# Nanobody mutants against an Endozoicomonas montiporae glutaredoxin

Target, glutaredoxin from Endozoicomonas montiporae (possibly a single domain): MRITMVKKRMADGLHCKKCIDVQKRLEESGFVSRITHFADYVENDAGSEGALLADYYQVDKAPFFIVEEEGKEARIYTIYFKLVKDVLEKTAA

Starting nanobody, numbered sequentially along the chain: QVQLVEYGGGSVQAGGYLRLSCVASGSISSFNILGWYRQAPGKERELVASITDFGRTKYADSVKGRFTISRDNAKNTVYLQMNSLKPEDTAVYYCAAFRFIIYFTSYWGQGTQVTVSS

Modelled complex:
Amino acid sequence: MRITMVKKRMADGLHCKKCIDVQKRLEESGFVSRITHFADYVENDAGSEGALLADYYQVDKAPFFIVEEEGKEARIYTIYFKLVKDVLEKTAA
Amino acid sequence: QVQLVEYGGGSVQAGGYLRLSCVASGSISSFNILGWYRQAPGKERELVASITDFGRTKYADSVKGRFTISRDNAKNTVYLQMNSLKPEDTAVYYCAAFRFIIYFTSYWGQGTQVTVSS
């Protein structure tokens, strides 16, 4: 199982407020080690890694998560608690 | 390992047209996104156009209605048709290919110069 977290990076170089808050929840819950890759959606850079992913999966929110398992379609989570309930709590490392 | 090589760059008068091609050394059908980027001197590289493995295209606002991206999987080739060229389109153009399966992986061409004169 691979989990990518996409965070929005604003023009000032800082992540968006919601991205920071969700990152902190991941750290406090002990789930941050379950994230296998971090990608930045750079504001005003449609060619950034996170922007390509957001366009490909048609996601208009940040942060979001891409959950990949062999032989399955990717699952997209834009709500942290749904990621925890559907994925992180059900699939202990 | 996939190699990408751009062709079709050159010099043209404003209002003219060029067709870029990007030939891959292997199958392009496995990439999730194929794209064209450009970089002018002293500027950051920017996405010009992209096409997904299911055919959805996207364009920078500055080129919408003038540029068209397309792909030919049988020839392992990506195209950029550039019409109504402007001096502001002067840049090195790069072909790029992205795969998201397992890890984010990118492959880049060496670039081809496009120069648009007034």

All structures and binding outcomes here are computed predictions, and none has been checked by experiment.

## 1. K58L

K58L, in the binder's CDR2, was predicted to be harmless, and the starting design remained the parent sequence. Lysine only grazed target D55, as did leucine, while binder F104 picked up a contact with target H37. The positive charge apparently contributed little from the edge of the interface.

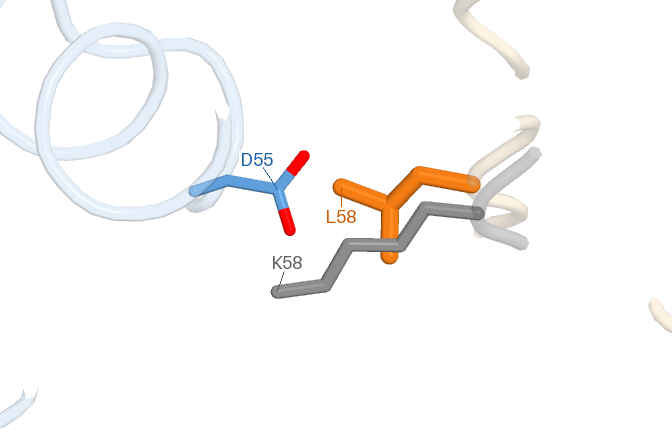
K58L beside target D55, with the old side chain in gray, the new one in orange and target residues in blue. Each close-up shows one of several predicted models, with close polar atoms joined by dashes; only those that persist from model to model count as bonds in the text.

## 2. T52S+K58D

The CDR2 pair T52S+K58D gave a large predicted loss and was dropped. Binder T52 had rested against target Y56, which serine, a methyl group smaller, hardly reached. The new aspartate put a negative charge near target D55. Thinner packing and charge repulsion were both plausible causes, and this mutant could not separate them.

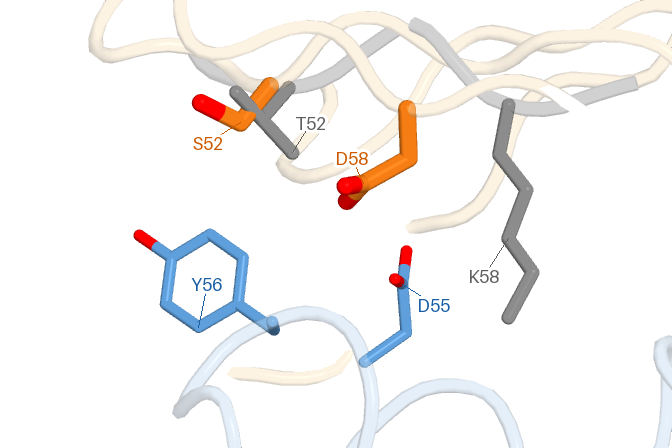
T52S+K58D with target D55 and Y56.

## 3. R56Y+F100I

Combining R56Y in CDR2 with F100I in CDR3 ranked worse than the parent sequence. Binder R56 had hydrogen-bonded to the backbone of target D55 and Y56 and lain against Q58, whereas tyrosine found no lasting contact. Isoleucine kept the contacts of binder F100 with target L53 and Y56 and added L52. The missing arginine bonds seemed the likelier cause, although neither mutation was tested alone.

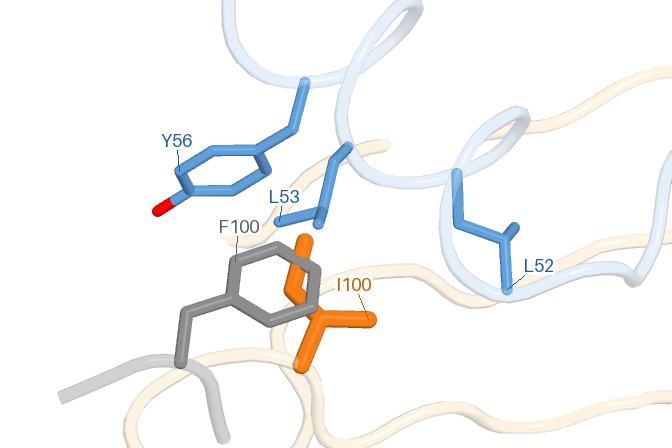
F100I with target L52, L53 and Y56.

## 4. N32F

N32F, in CDR1, was predicted to be harmful and was not kept. Binder N32 both touched target Y56 and hydrogen-bonded to it. Phenylalanine preserved the contact but had no polar group for the bond, and the extra aromatic surface apparently did not compensate.

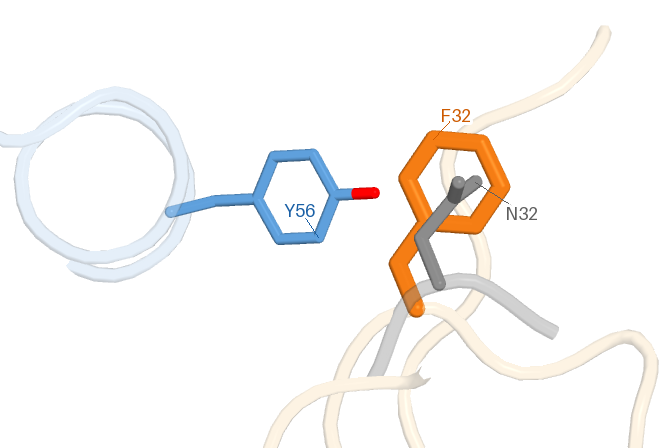
N32F next to target Y56.

## 5. I102N

The CDR3 mutation I102N left the ranking essentially unchanged, so the parent sequence stood. Binder residue 102 hydrogen-bonded to target R2 through its backbone both before and after. Because that bond needed no particular side chain, it probably tolerated the switch from hydrophobic to polar.

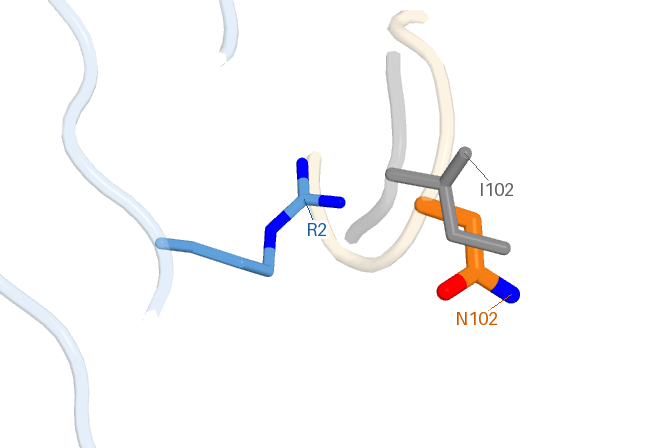
I102N near target R2, with the parent binder superimposed on the mutant's pose.

## 6. D53E+R56Y

D53E+R56Y, both in CDR2, ranked far worse and was discarded. The longer glutamate retained the hydrogen bond from binder position 53 to target Y56 but no longer lay against that residue. Tyrosine again failed to replace the bonds of binder R56 to the target backbone, and a new contact between binder K58 and target D55 did not rescue the mutant. The recurrence cast suspicion on R56Y, though D53E may have added to the loss.

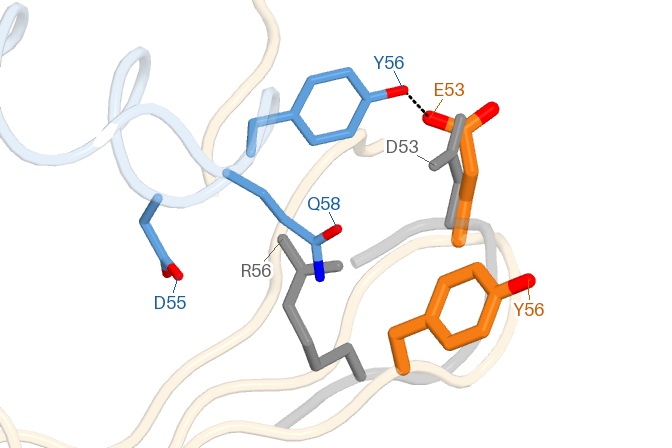
D53E+R56Y with target D55, Y56 and Q58.

## 7. R56L+F98L

A large predicted loss followed R56L in CDR2 together with F98L in CDR3, and neither was kept. The mutant could not be placed reliably on the target, so its contacts were unknown. In the parent sequence, binder R56 bonded to the target backbone and F98 leaned on target L52. A leucine side chain cannot donate hydrogen bonds and offers less surface than phenylalanine, so either mutation could have contributed.

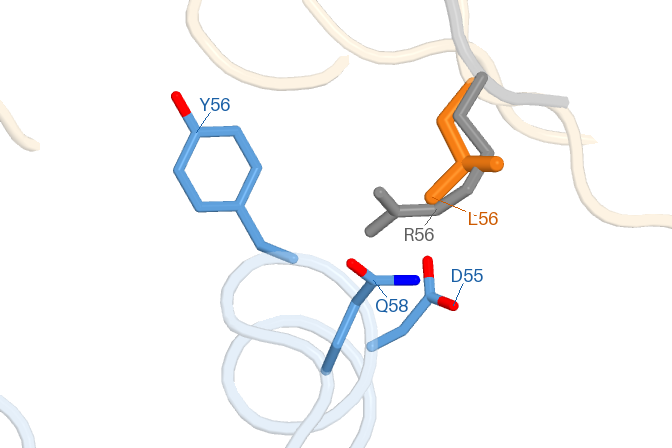
R56L with target D55, Y56 and Q58, the mutant superimposed on the parent's pose.

## 8. T52W+F104H

T52W in CDR2 plus F104H in CDR3 was predicted to be very harmful and was set aside. Tryptophan touched target D55 as well as Y56, but nearby binder R56 lost its backbone bonds and its contact with target Q58, perhaps through crowding. Histidine left target E49 and L52, where binder F104 had sat, to hydrogen-bond with target T4 and E68 and touch H37. These new interactions apparently did not repay the ones given up.

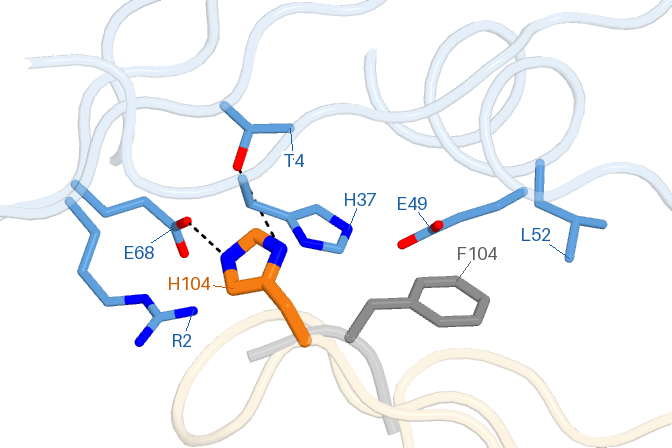
F104H with target R2, T4, H37, E49, L52 and E68.

## 9. Y103G

Y103G, in CDR3, brought a predicted gain, and this mutant became the parent sequence. Binder Y103 had made no persistent contact with the target, and glycine only brushed target R2 and E68. The backbone bond from binder I102 to target R2 actually disappeared. The contacts did not explain the gain, though removing a bulky side chain may have let the loop settle more comfortably.

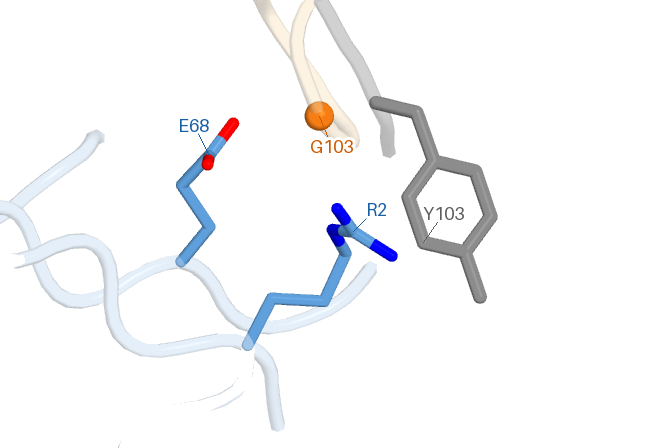
Y103G near target R2 and E68.

## 10. I101F+I102L

The neighboring CDR3 mutations I101F+I102L ranked better and were both carried forward alongside Y103G. Binder I101 had skimmed target E68, and phenylalanine extended this light contact to E69, E70 and K72. Position 102 changed more: isoleucine had scarcely met target R2, while leucine lay along target E68, E69 and E70 and bonded to E68 through its own backbone. This attachment to a strand and the following loop plausibly explained the gain, although the credit belonged to the pair.

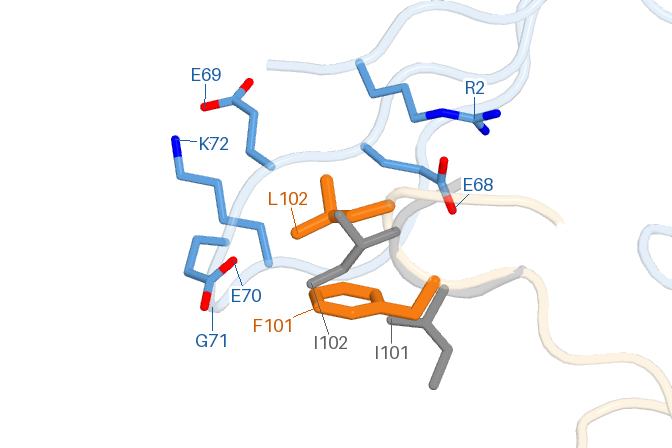
I101F+I102L with target R2 and the stretch from E68 to K72.

## 11. F98S

F98S, in CDR3, produced a predicted loss against the updated parent sequence and was dropped. Serine hardly reached target L52, which the phenylalanine had covered. Binder I33 also left L52, and the hydrogen bonds from binder N32 to target Y56 and from framework Y37 to the backbone of target G47 vanished, despite new contacts elsewhere. The ring probably helped hold the surrounding interface in position.

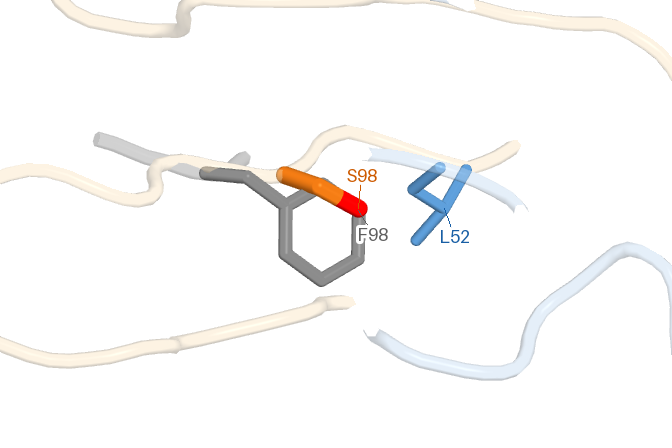
F98S beside target L52.

## 12. I33M+D53R

With I33M in CDR1 and D53R in CDR2, the mutant ranked worse and was not adopted. Methionine kept the contacts of binder I33 with target L52 and Y56 and added D55. Arginine lost the hold that binder D53 had on target Y56. The framework shifted too: binder Y37 gave up its bond to target G47 and moved toward A46 and L52. This mutant alone could not show which mutation was responsible.

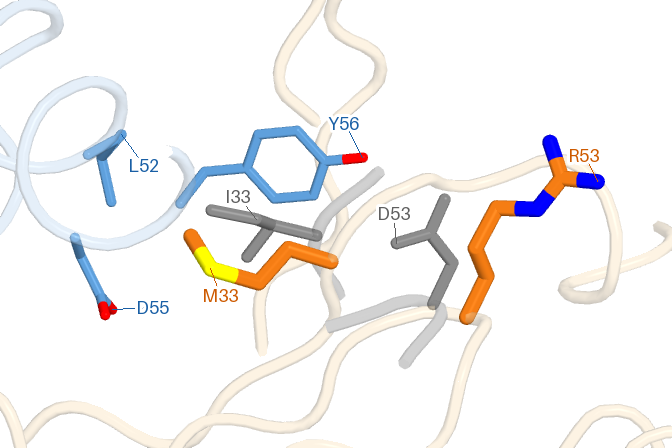
I33M+D53R with target L52, D55 and Y56.

## 13. N32D

N32D, in CDR1, was predicted to be strongly harmful and was rejected. Aspartate, nearly the same shape as asparagine, still touched target Y56 but no longer hydrogen-bonded to it. Binder I33 lost target L52, and binder Y37 and L47 lost interactions with target G47. The site seemed to need the neutral amide, which can donate a hydrogen bond, and a negative charge may also have been unwelcome near this acidic surface.

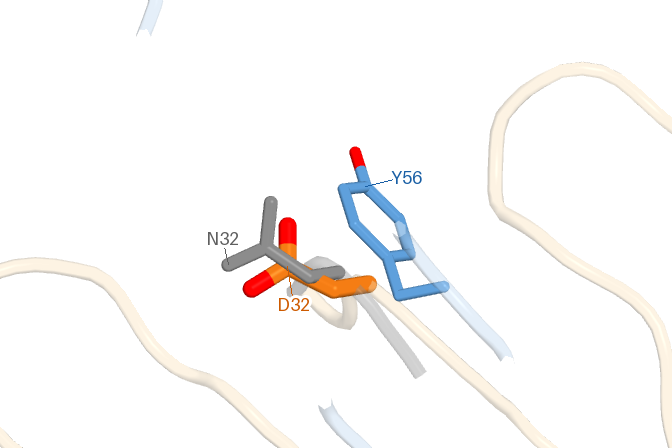
N32D next to target Y56.

## 14. N32I

N32I also ranked far worse, leaving the parent sequence unchanged. Isoleucine touched target Y56 without bonding to it, and the framework loosened around target A46 and G47. A new salt bridge between binder K58 and target D55 did not make up the difference. Aromatic, acidic and aliphatic replacements had all lost the same hydrogen bond, which supported its importance.

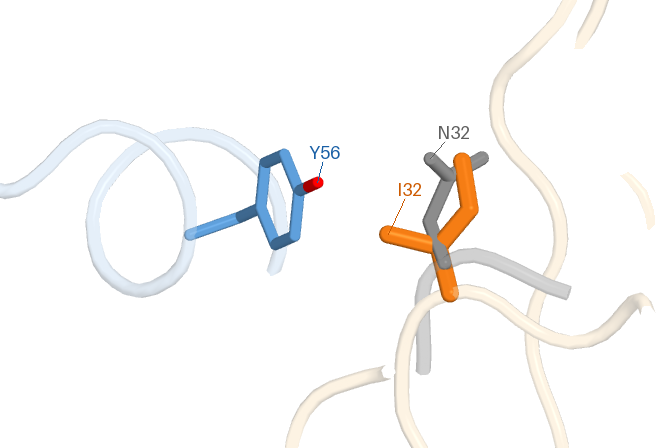
N32I against target Y56.

## 15. F100W

The CDR3 mutation F100W led to a predicted loss and was not retained. Tryptophan preserved the contacts with target L53 and Y56, and it also reached target Y57 and hydrogen-bonded to it. The added contacts did not account for the result. One possibility was that the larger ring fitted awkwardly against the helix.

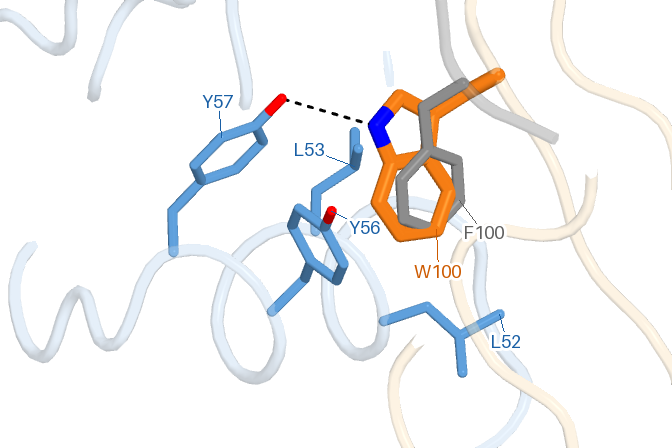
F100W among target L52, L53, Y56 and Y57.

## 16. F98Y

F98Y, in CDR3, ranked worse, so phenylalanine stayed. The ring still met target L52, but binder Y37 lost its bond to the backbone of target G47, and binder L47 lost contact with that glycine. The added hydroxyl may have nudged the framework away. Together with F98S, this suggested a site suited to a large, fully nonpolar side chain.

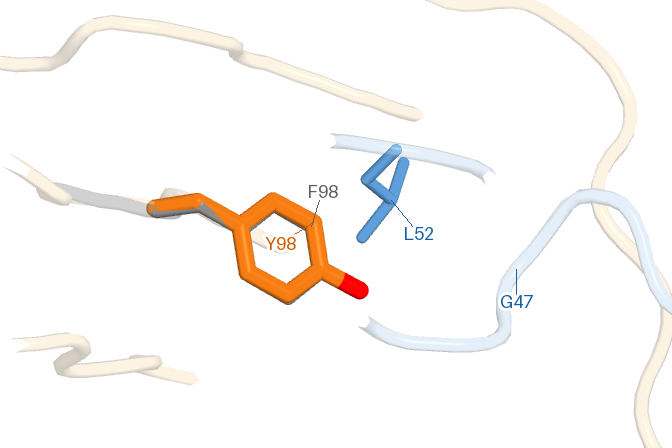
F98Y with target G47 and L52.

## 17. F100V

F100V, in CDR3, was predicted to be helpful and joined the parent sequence. Valine kept the contacts with target L53 and Y56 despite its smaller size, while binder F101 gained target A74 and binder F104 gained target L53. A compact side chain probably let its neighbors approach more closely, consistent with the loss from tryptophan. The similarly branched isoleucine had been tried only alongside R56Y, which could have masked a benefit.

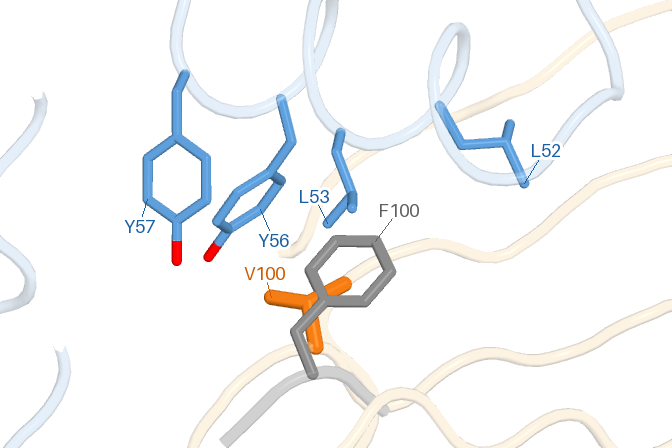
F100V among target L52, L53, Y56 and Y57.

## 18. F101M

F101M, in CDR3, was predicted to be harmless but offered no advantage and was not kept. Phenylalanine had rested on target E68 and A74, whereas methionine turned to target Y56. The flexible side chain apparently traded one contact patch for another of similar value, so the ring did not look essential.

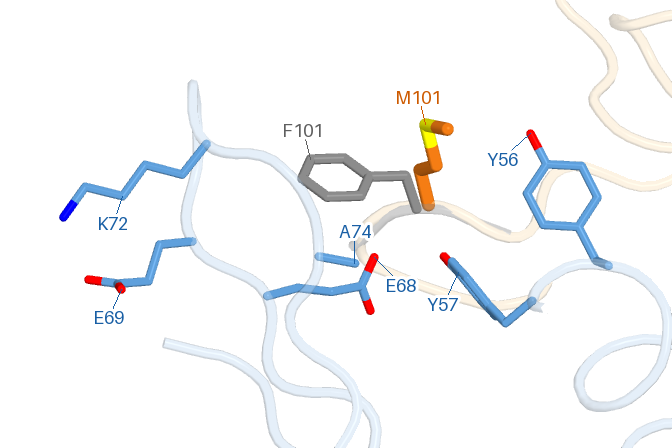
F101M with target Y56, Y57, E68, E69, K72 and A74.

## 19. D53R

D53R alone, in CDR2, ranked about level with the parent sequence, which was retained. Arginine touched target Y56 without the hydrogen bond that aspartate had made, so both the bond and the negative charge appeared dispensable. This pointed toward I33M or the combination as the problem in mutant 12, although the parent sequence had changed since then.

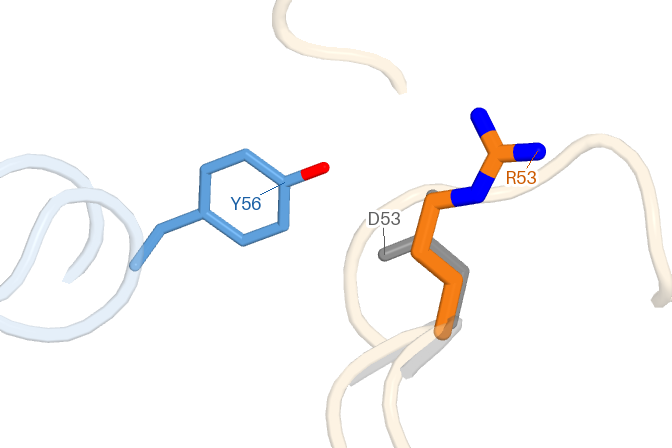
D53R next to target Y56.

## The best design

The best design was mutant 17, carrying F100V+I101F+I102L+Y103G, all in CDR3. It ranked far better than the starting nanobody, and its interface was predicted with confidence.

Final sequence: QVQLVEYGGGSVQAGGYLRLSCVASGSISSFNILGWYRQAPGKERELVASITDFGRTKYADSVKGRFTISRDNAKNTVYLQMNSLKPEDTAVYYCAAFRVFLGFTSYWGQGTQVTVSS

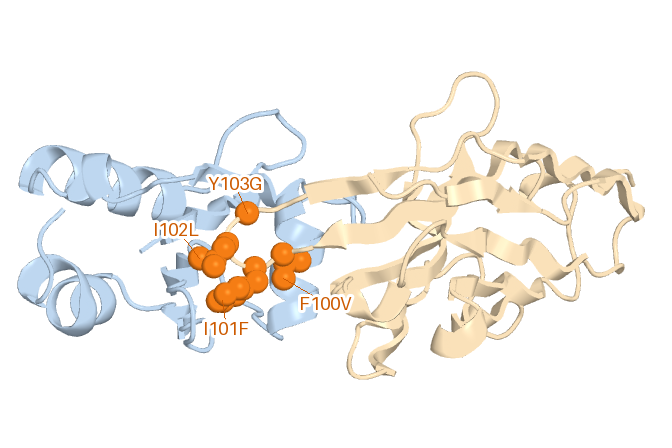
The whole final complex, with the target in pale blue, the binder in pale orange and side chains that differ from the start as orange spheres.

## What this target wants from a binder

The predictions favor a binder built around target Y56 and the neighboring helical residues L52 and L53. Binder N32, I33, T52, D53, F54 and V100 surrounded Y56, and the neutral amide of N32 had the clearest support, since every replacement ranked worse. R56 also looks worth keeping for its bonds to the backbone of target D55 and Y56, as do T52 and F104, though these were only changed in pairs.

In CDR3, the predictions favor phenylalanine at 98 against target L52, a small hydrophobic residue at 100, glycine at 103, and the F101 and L102 pair reaching target E68 to E70 and A74. Framework Y37 and L47 held target A46 and G47, and many mutants that ranked worse had weakened this grip. Binder positions 53, 58 and 101 were more forgiving, accepting arginine, leucine and methionine respectively.

The predictions argue against serine or tyrosine at binder position 98, tryptophan at 100 and, less certainly, tryptophan at 52 or an acid at 58 facing target D55. Extra contacts alone were no guide to predicted binding: the mutants that gained preserved the hydrogen bonds around target Y56 and G47 while refitting CDR3.